The starting design is an 82-residue minibinder that lays two helices, its first and fourth, against a largely helical DUF4142 domain-containing protein from Hymenobacteraceae.

Target sequence: MAGTMMYGTRSITEATFLTEAASSGMMEVQLGKLALDRSANSEVKKFAQMMVDHHTKANQELTTIASGMNLTLPTTLLEDHQKIVDKLSKLTGSEFDEKYMDEMETAHERDIALFEVVSNGAPTTSVRAFAIRTLPTLRIHEHHADKLDDKVD

Starting binder sequence: SSSRTRRPFRKFIARLLAVYLEQLLAMMDPDDPHTREIIALLAKLKAGEPVPDEEIESVLSKNGGGDFFDLLRPVIAYAEDD

This is the structural model for those sequences.
């Protein structure tokens, strides 16, 4: 095993989590702002405002945690997240609402799955605590997205 | 819409693996004998090629990533929905 590997292996795992969470959170903020601009549905706009507010706060917490670990978070979206933003940016009307709510439900299912793993296994206390603390909010978001996805479909 | 948390996440898992492998490569000696193996796996993941779990586990275990694979194993075990 290379010496760099011994020192960095657990850090790489947590860096992966922080990178994914940061990019997903940035996407959710960007899509929330887009929905506030594009949607005429008051329930979608209320949900979108919640996405902007909560994920902006969560992203700030991620930045603090990463700084304490000497990790640099991405400032641009990962490719898959950028593709989602690009796709929704071309939509308007009810088609936008349908795809936005579907994507928000899916994104939060992925976030929950990842945060559950991290909450049980991350070795860094601040990383694990962040996942534990954030999971209830993510579950609320997913529940709202699921219900709204049914309504806008 | 579905509310189940165990939905197949194959594309999501491939993204997580790709992020991990890129960070791992950034810390590796370019002359490390395992560097080519990691580059090859990364290329398959980015291309969307199916990769057997055994190959992923083998590459990760050889390069100190066994803990990462074990943390994600509950999610990796999902089959794609029909």
């Amino acid at each position: 095993m290379a010496g760099t590997m011994m020192y960095g292996t657990r850090s790489i795992t947590e860096a992966t989590f922080l990178t994914e969470a940061a990019s997903s959170g940035m996407m959710e903020v960007q899509l929330g702002k887009l929905a506030l601009d594009r949607s005429a549905n008051s329930e979608v706009k209320k949900f979108a405002q919640m996405m902007v507010d909560h994920h902006t706060k969560a992203n700030q917490e991620l930045t603090t945690i990463a700084s304490g670990m000497n990790l640099t978070l991405p400032t641009t979206l990962l490719e898959d997240h950028q593709k989602i933003v690009d796709k929704l940016s071309k939509l308007t009307g009810s088609e936008f609402d349908e795809k936005y709510m579907d994507e928000m439900e899916t994104a939060h299912e992925r976030d929950i799955a990842l945060f559950e793993v991290v909450s049980n296994g991350a070795p860094t206390t601040s990383v694990r605590a962040f996942a534990i603390r954030t999971l209830p909010t993510l579950r609320i978001h997913e529940h709202h997205a699921d219900k709204l996805d049914d309504k806008v479909d | 819409s579905s509310s189940r948390t165990r939905r197949p996440f194959r594309k999501f898992i491939a993204r997580l693996l790709a992020v991990y492998l890129e960070q791992l490569l950034a810390m590796m000696d370019p002359d490390d004998p395992h560097t080519r193996e990691i580059i090859a796996l990364l290329a398959k993941l980015k291309a969307g090629e199916p990769v057997p779990d055994e190959e992923i586990e083998s590459v990760l275990s050889k390069n100190g990533g066994g803990d990462f694979f074990d943390l994600l194993r509950p999610v990796i075990a999902y089959a794609e929905d029909d």

Along the binder's first helix, Phe12, Leu16, Val19 and Tyr20 cover a surface that includes the target's Ile12, Thr13, Thr16, Thr19 and Leu114, while the binder's Arg15 forms salt bridges with target Glu20 and Asp80. From the fourth helix, Phe68 rests against target Thr13 and Thr16, and Leu71 against target Val117 and Gly121. Every structure and binding outcome here is computed from predicted interfaces, not measured. Each candidate is built on, and compared with, the best design so far, called the baseline.

The first candidate changes binder phenylalanine 68 to tyrosine and leucine 71 to alanine, and predicted binding is greatly reduced. The model cannot place it reliably on the target. Adding a hydroxyl beside the target's Thr13 and Thr16 could be costly, as could removing the side chain that covered its Val117, but the two effects cannot be separated.

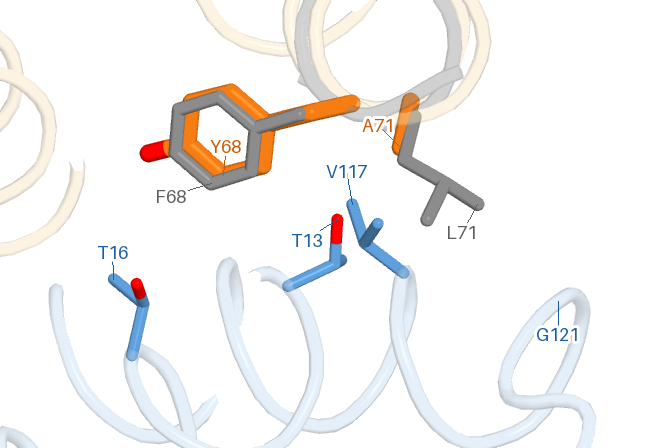
Binder Phe68 to tyrosine and Leu71 to alanine, laid onto the earlier pose, with old side chains gray, new ones orange, and target Thr13, Thr16, Val117 and Gly121 blue. Each close-up shows one of several predicted models, with close polar atoms joined by dashes; the text follows the consensus of the predictions, so the two can differ.

Replacing binder tyrosine 20 and leucine 72, each with arginine, is predicted to be severely damaging, and again no dependable pose emerges. Tyr20 lay against the target's Ile12, Thr13 and Thr16, an uncharged patch that may suit arginine poorly. Leu72 had no consistent target contact, though a charge there might disturb the binder's own fold.

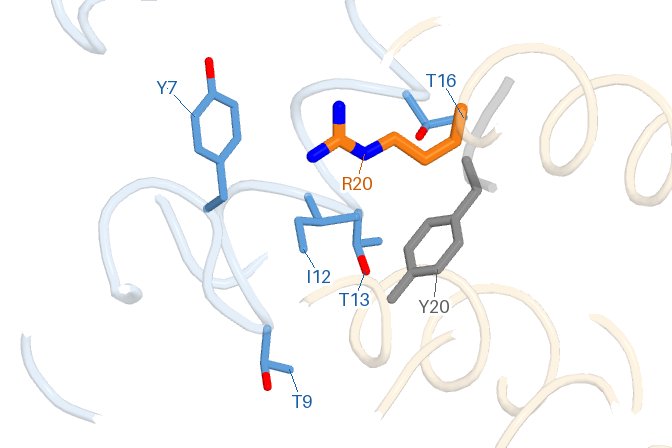
Binder Tyr20 to arginine, with target Tyr7, Thr9, Ile12, Thr13 and Thr16.

With binder serine 1 changed to histidine, predicted binding is essentially unchanged. The serine's backbone hydrogen bond to target Asp150 gives way to a glancing contact with Asp153. The pose shifts, and gains and losses elsewhere appear to cancel. The starting design remains the baseline.

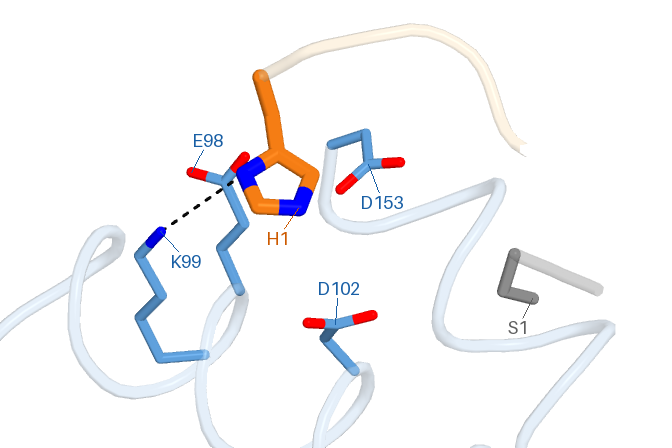
Binder Ser1 to histidine, the old binder laid onto the new pose, with target Glu98, Lys99, Asp102 and Asp153.

Changing binder lysine 11 to arginine and leucine 71 to phenylalanine is expected to help greatly. Lys11 had no regular partner, whereas Arg11 forms a salt bridge with target Asp80. Phe71 keeps the target's Val117, leaves Gly121, and reaches Thr13, Leu114 and Val118, apparently filling a mostly hydrophobic site between target helices. Either replacement could account for the gain, and both enter the baseline.

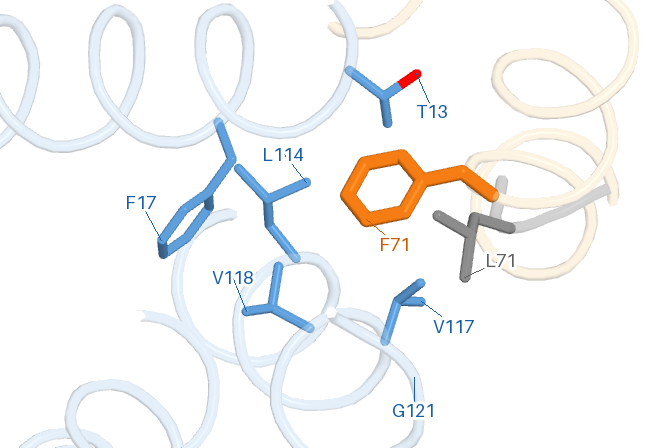
Binder Leu71 to phenylalanine, with target Thr13, Phe17, Leu114, Val117, Val118 and Gly121.

Binder phenylalanine 68 to histidine gives a candidate far less likely to bind, by the model, with no trustworthy pose. The phenyl ring sat against target Thr13 and Thr16, whose methyl groups offer a nonpolar surface. Both histidine and the earlier tyrosine add polar atoms, so the position probably prefers a wholly nonpolar ring, though only histidine is tested alone.

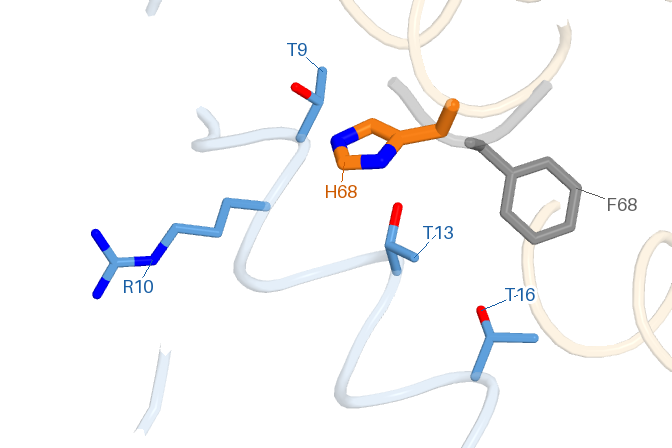
Binder Phe68 to histidine, laid onto the earlier pose, with target Thr9, Arg10, Thr13 and Thr16.

Predicted binding is improved when binder valine 19 becomes isoleucine. The residue keeps its contacts with the target's Thr16, Thr19 and Leu78 and now also reaches Glu20. An extra carbon probably fills spare room while preserving the branched shape. Elsewhere, binder Arg11 settles against target Asp80, and binder Phe71 loses target Val118. Ile19 is carried forward.

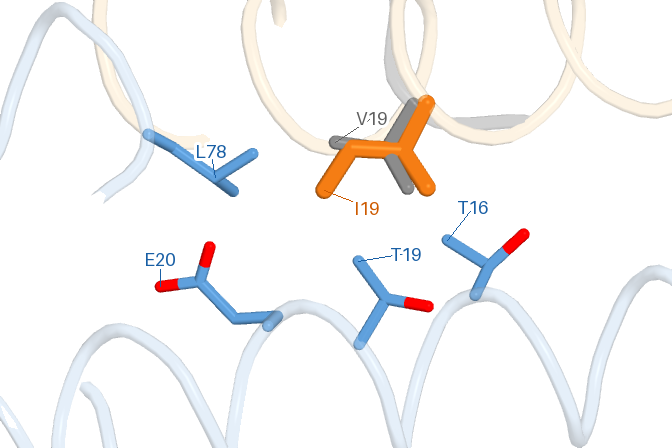
Binder Val19 to isoleucine, with target Thr16, Thr19, Glu20 and Leu78.

Binder arginine 15 to asparagine is expected to hurt. Arginine made salt bridges with target Glu20 and Asp80 and lay against His81, while asparagine manages only a hydrogen bond to Asp80. A short, neutral side chain seems unable to span and compensate these acidic groups, so Arg15 stays.

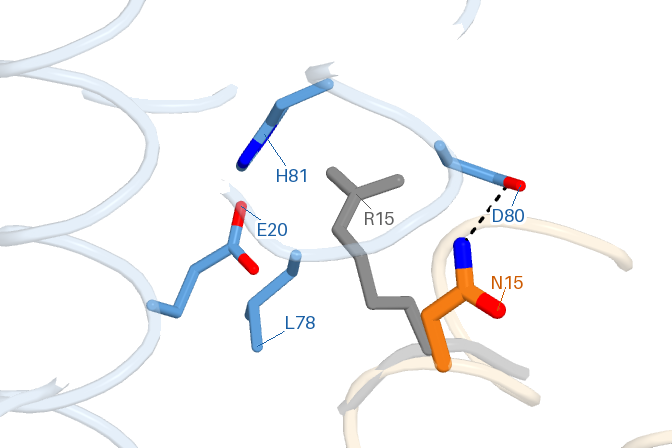
Binder Arg15 to asparagine, with target Glu20, Leu78, Asp80 and His81.

Replacing binder proline 74 with glutamine is predicted to be advantageous. Both residues touch target Val117, so the direct contact does not explain it. Glutamine restores a backbone hydrogen-bond donor, which may steady the fourth helix. Binder Phe71 regains target Val118, while binder Arg11 no longer lies so closely against target Asp80. Gln74 joins the baseline.

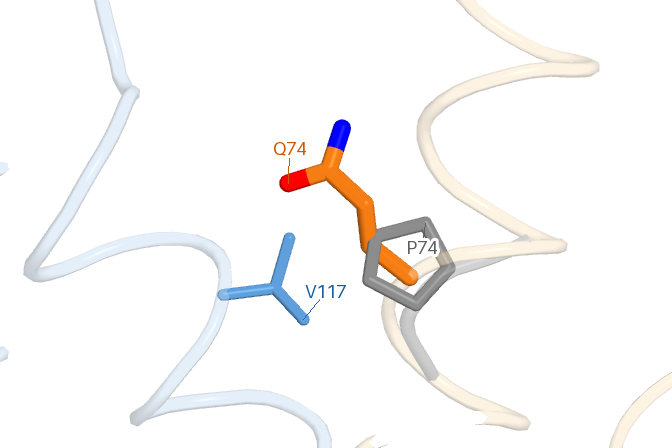
Binder Pro74 to glutamine, with target Val117.

The next candidate changes binder arginine 4 to glutamine, arginine 15 to glutamate and methionine 27 to valine, and predicted binding falls steeply. The pose shifts, Gln4 loses the salt bridges to target Glu105 and Asp146, and Val27 meets target Met6 instead of Tyr7. Glu15 puts a negative charge beside target Glu20 and Asp80. That repulsion is a likely contributor, given the asparagine result, but its share is unknown.

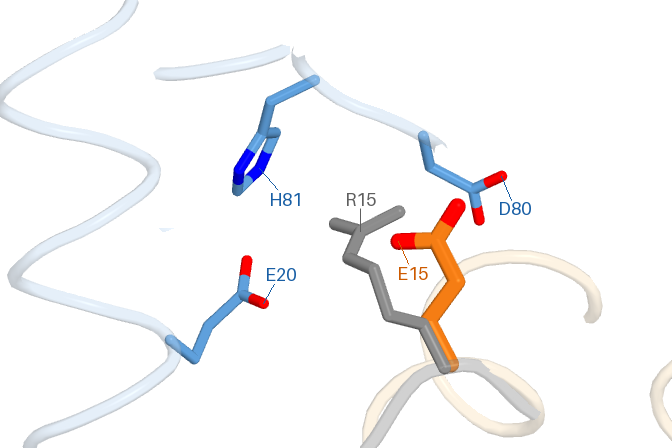
Binder Arg15 to glutamate, with target Glu20, Asp80 and His81.

Binder serine 2 to aspartate is predicted to be tolerated, without benefit. Neither side chain holds a lasting contact with the target, so the new charge presumably faces solvent. The baseline stands.

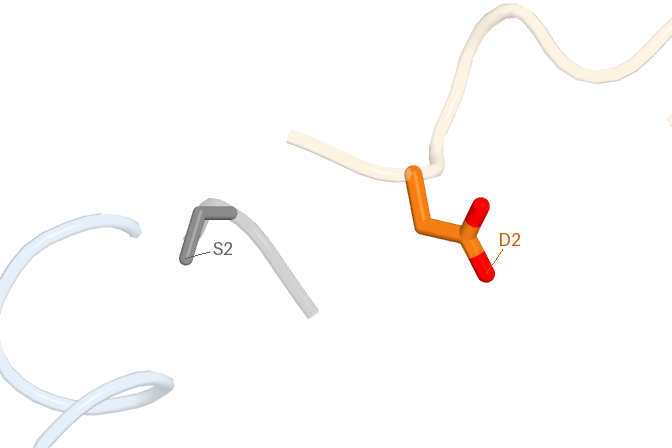
Binder Ser2 to aspartate, the old binder laid onto the new pose, with no target residue near enough to draw.

Changing binder threonine 5 to lysine, proline 8 to aspartate and aspartate 82 to glutamine makes binding more likely, by the model. Thr5 had no consistent partner, but Lys5 forms salt bridges with target Glu105 and Glu109. Where Pro8 only grazed target Arg110, Asp8 pairs with it and lies against Thr106, despite the like charge of nearby Glu103. Position 82 stays clear of the target.

The pose also shifts, bringing binder Arg4 to target Asp102, binder Arg11 against target Asp80, and binder Phe12 against target Leu114. Better charge matching is a plausible cause, as is losing a helical proline, but no replacement is isolated. All three are kept.

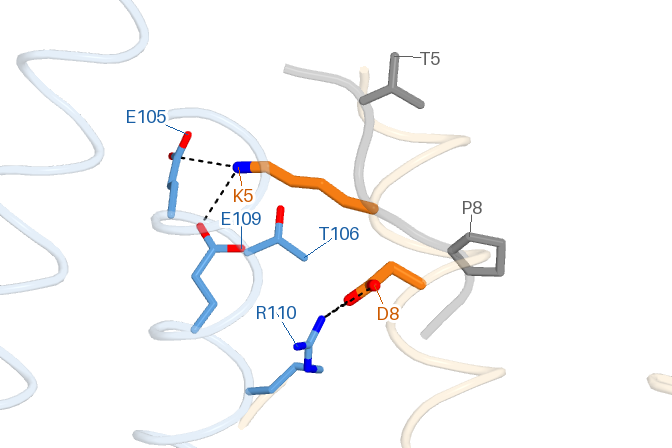
Binder Pro8 to aspartate and Thr5 to lysine, with target Glu105, Thr106, Glu109 and Arg110.

Binder tyrosine 20 to phenylalanine leaves predicted binding about the same. The ring keeps target Ile12 and trades Thr13 for Thr9, while binder Gln23 gains a hydrogen bond to target Thr16. The hydroxyl appears dispensable, but with no gain the baseline keeps tyrosine.

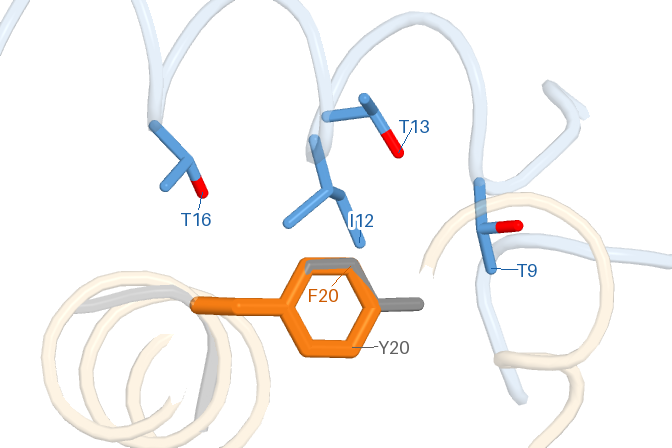
Binder Tyr20 to phenylalanine, with target Thr9, Ile12, Thr13 and Thr16.

Cutting binder tyrosine 78 back to alanine is expected neither to help nor to hurt. Tyrosine covered the target's Ile112, Ala113 and Glu116 and hydrogen-bonded to Arg139; alanine retains only Ala113. New contacts may compensate, since binder Val75 reaches target Leu114 and binder Gln82 meets target Ile112 and the backbone of Glu109. The replacement is not kept.

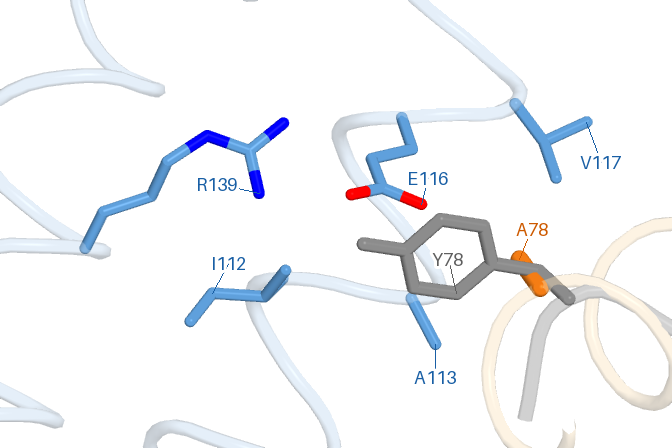
Binder Tyr78 to alanine, with target Ile112, Ala113, Glu116, Val117 and Arg139.

Predicted binding holds level when binder serine 3 becomes alanine. Neither residue engages the target consistently, and the baseline is unaltered.

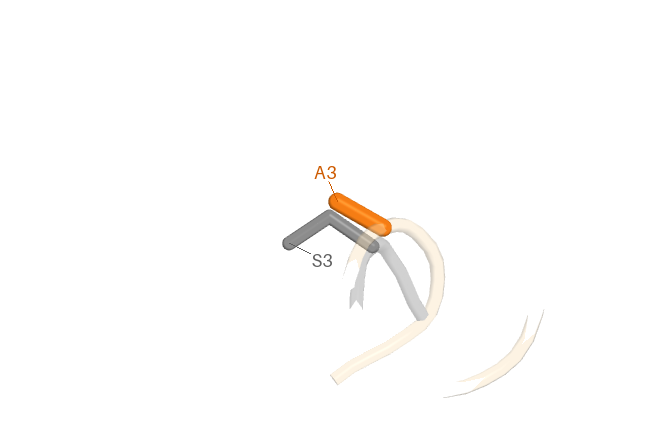
Binder Ser3 to alanine, with no target residue near enough to draw.

Binder glutamine 23 to phenylalanine is predicted to be neutral. The ring keeps target Ala15 and adds the target's Ile12 and Leu71, but gives up the hydrogen bond to its Thr19. This looks like an even exchange of polar for hydrophobic contact, and Gln23 stays.

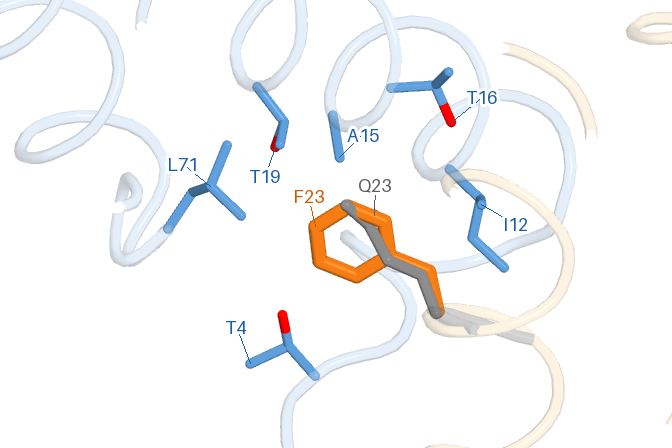
Binder Gln23 to phenylalanine, with target Thr4, Ile12, Ala15, Thr16, Thr19 and Leu71.

Changing binder leucine 24 to alanine and methionine 27 to tryptophan has little effect on predicted binding. Leu24 rested against target Ile12, and Met27 against target Met5 and Ile12; the replacements merely brush the same partners. This end of the helix probably contributes little, and neither replacement is adopted.

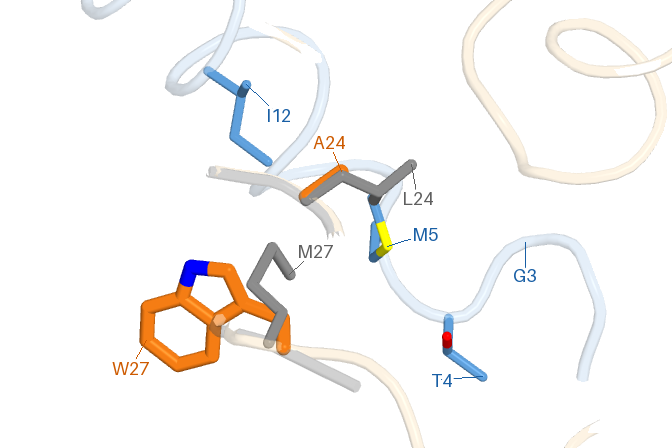
Binder Met27 to tryptophan and Leu24 to alanine, with target Gly3, Thr4, Met5 and Ile12.

With binder phenylalanine 9 changed to isoleucine, predicted binding is unchanged. Phe9 has no persistent target contact in this baseline, and isoleucine only skims target Arg110. Binder Lys5 loses its salt bridges and Asp8 leaves target Thr106, perhaps offset as binder Val75 gains target Leu114 and binder Tyr78 gains target Val117 and Asn120. Phe9 is retained.

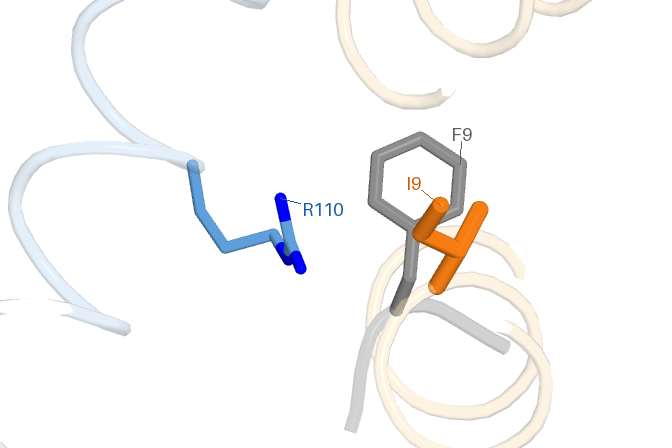
Binder Phe9 to isoleucine, with target Arg110.

Binder arginine 4 to lysine is predicted to be tolerated, with no advantage. Lysine preserves the salt bridge to target Asp102, although it comes close to the target's Lys99. Either positive side chain seems adequate, and the baseline keeps arginine.

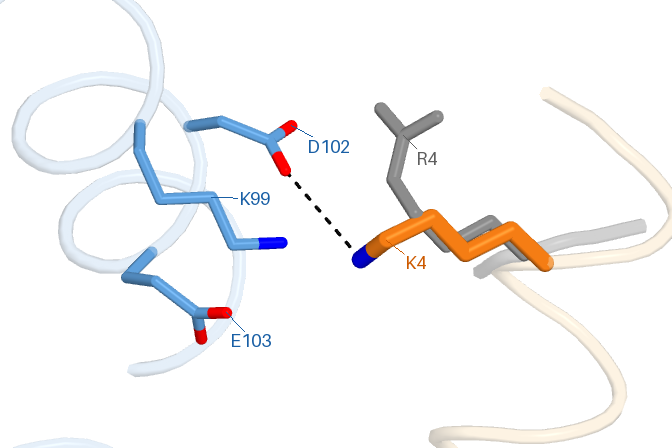
Binder Arg4 to lysine, with target Lys99, Asp102 and Glu103.

Combining binder tyrosine 20 to phenylalanine with glutamine 23 to phenylalanine leaves the design about as likely to bind, by the model. Phe20 holds target Ile12 but loses Thr13, and Phe23 again trades the hydrogen bond to target Thr19 for the target's Ile12 and Leu71. The extra hydrophobic surface brings no evident return, so neither is carried forward.

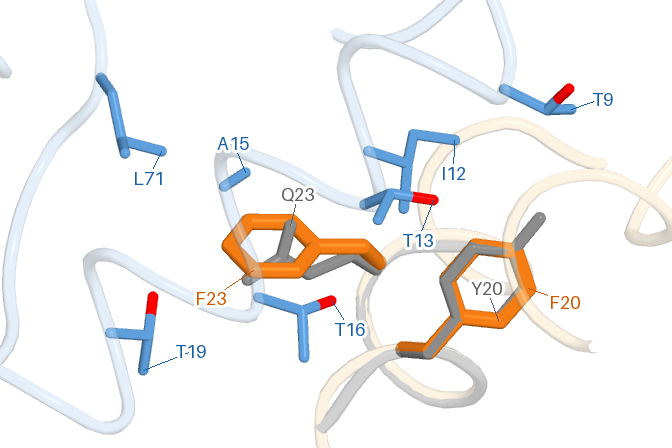
Binder Gln23 and Tyr20, each to phenylalanine, with target Thr9, Ile12, Thr13, Ala15, Thr16, Thr19 and Leu71.

The best design overall therefore carries Lys5, Asp8, Arg11, Ile19, Phe71, Gln74 and Gln82. Its interface is modelled with confidence, and its predicted binding is much improved over the start.

Final binder sequence: SSSRKRRDFRRFIARLLAIYLEQLLAMMDPDDPHTREIIALLAKLKAGEPVPDEEIESVLSKNGGGDFFDFLRQVIAYAEDQ

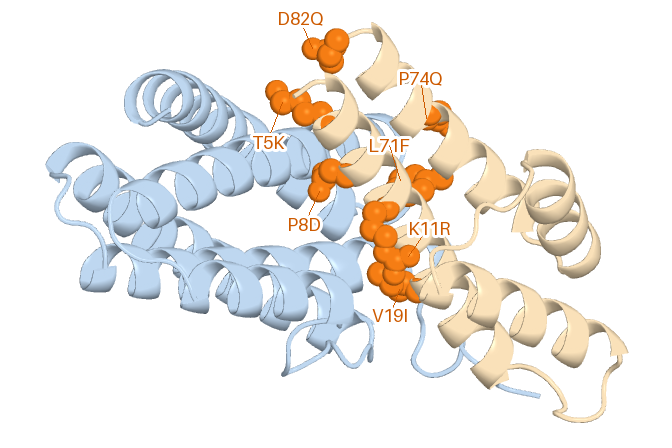
The final complex, with the target pale blue, the binder pale orange, and side chains that differ from the start as orange spheres.

For this target, the predictions favor a well-filled nonpolar center bordered by matched charges. The center takes phenylalanine at binder position 68 against target Thr13 and Thr16, and isoleucine at 19 beside target Thr19 and Leu78. Binder Phe12 and Leu16, never varied, cover target Leu114, and either tyrosine or phenylalanine serves at binder position 20. Glutamine is preferred to proline at 74.

At the border, the predictions favor binder Arg15 between target Glu20 and Asp80. Binder Phe71 against target Leu114, Val117 and Val118 is favored together with binder Arg11 at target Asp80. Binder Lys5, facing target Glu105 and Glu109, and binder Asp8, facing target Arg110, are likewise supported only as a group with Gln82.

Binder positions 1 to 3, 9, 23, 24, 27 and 78 look permissive. The predictions argue against a polar ring at 68 and a short neutral residue at 15 and, less certainly because other replacements accompanied them, against an acid at 15, arginine at 20 or 72, and a small side chain at 71.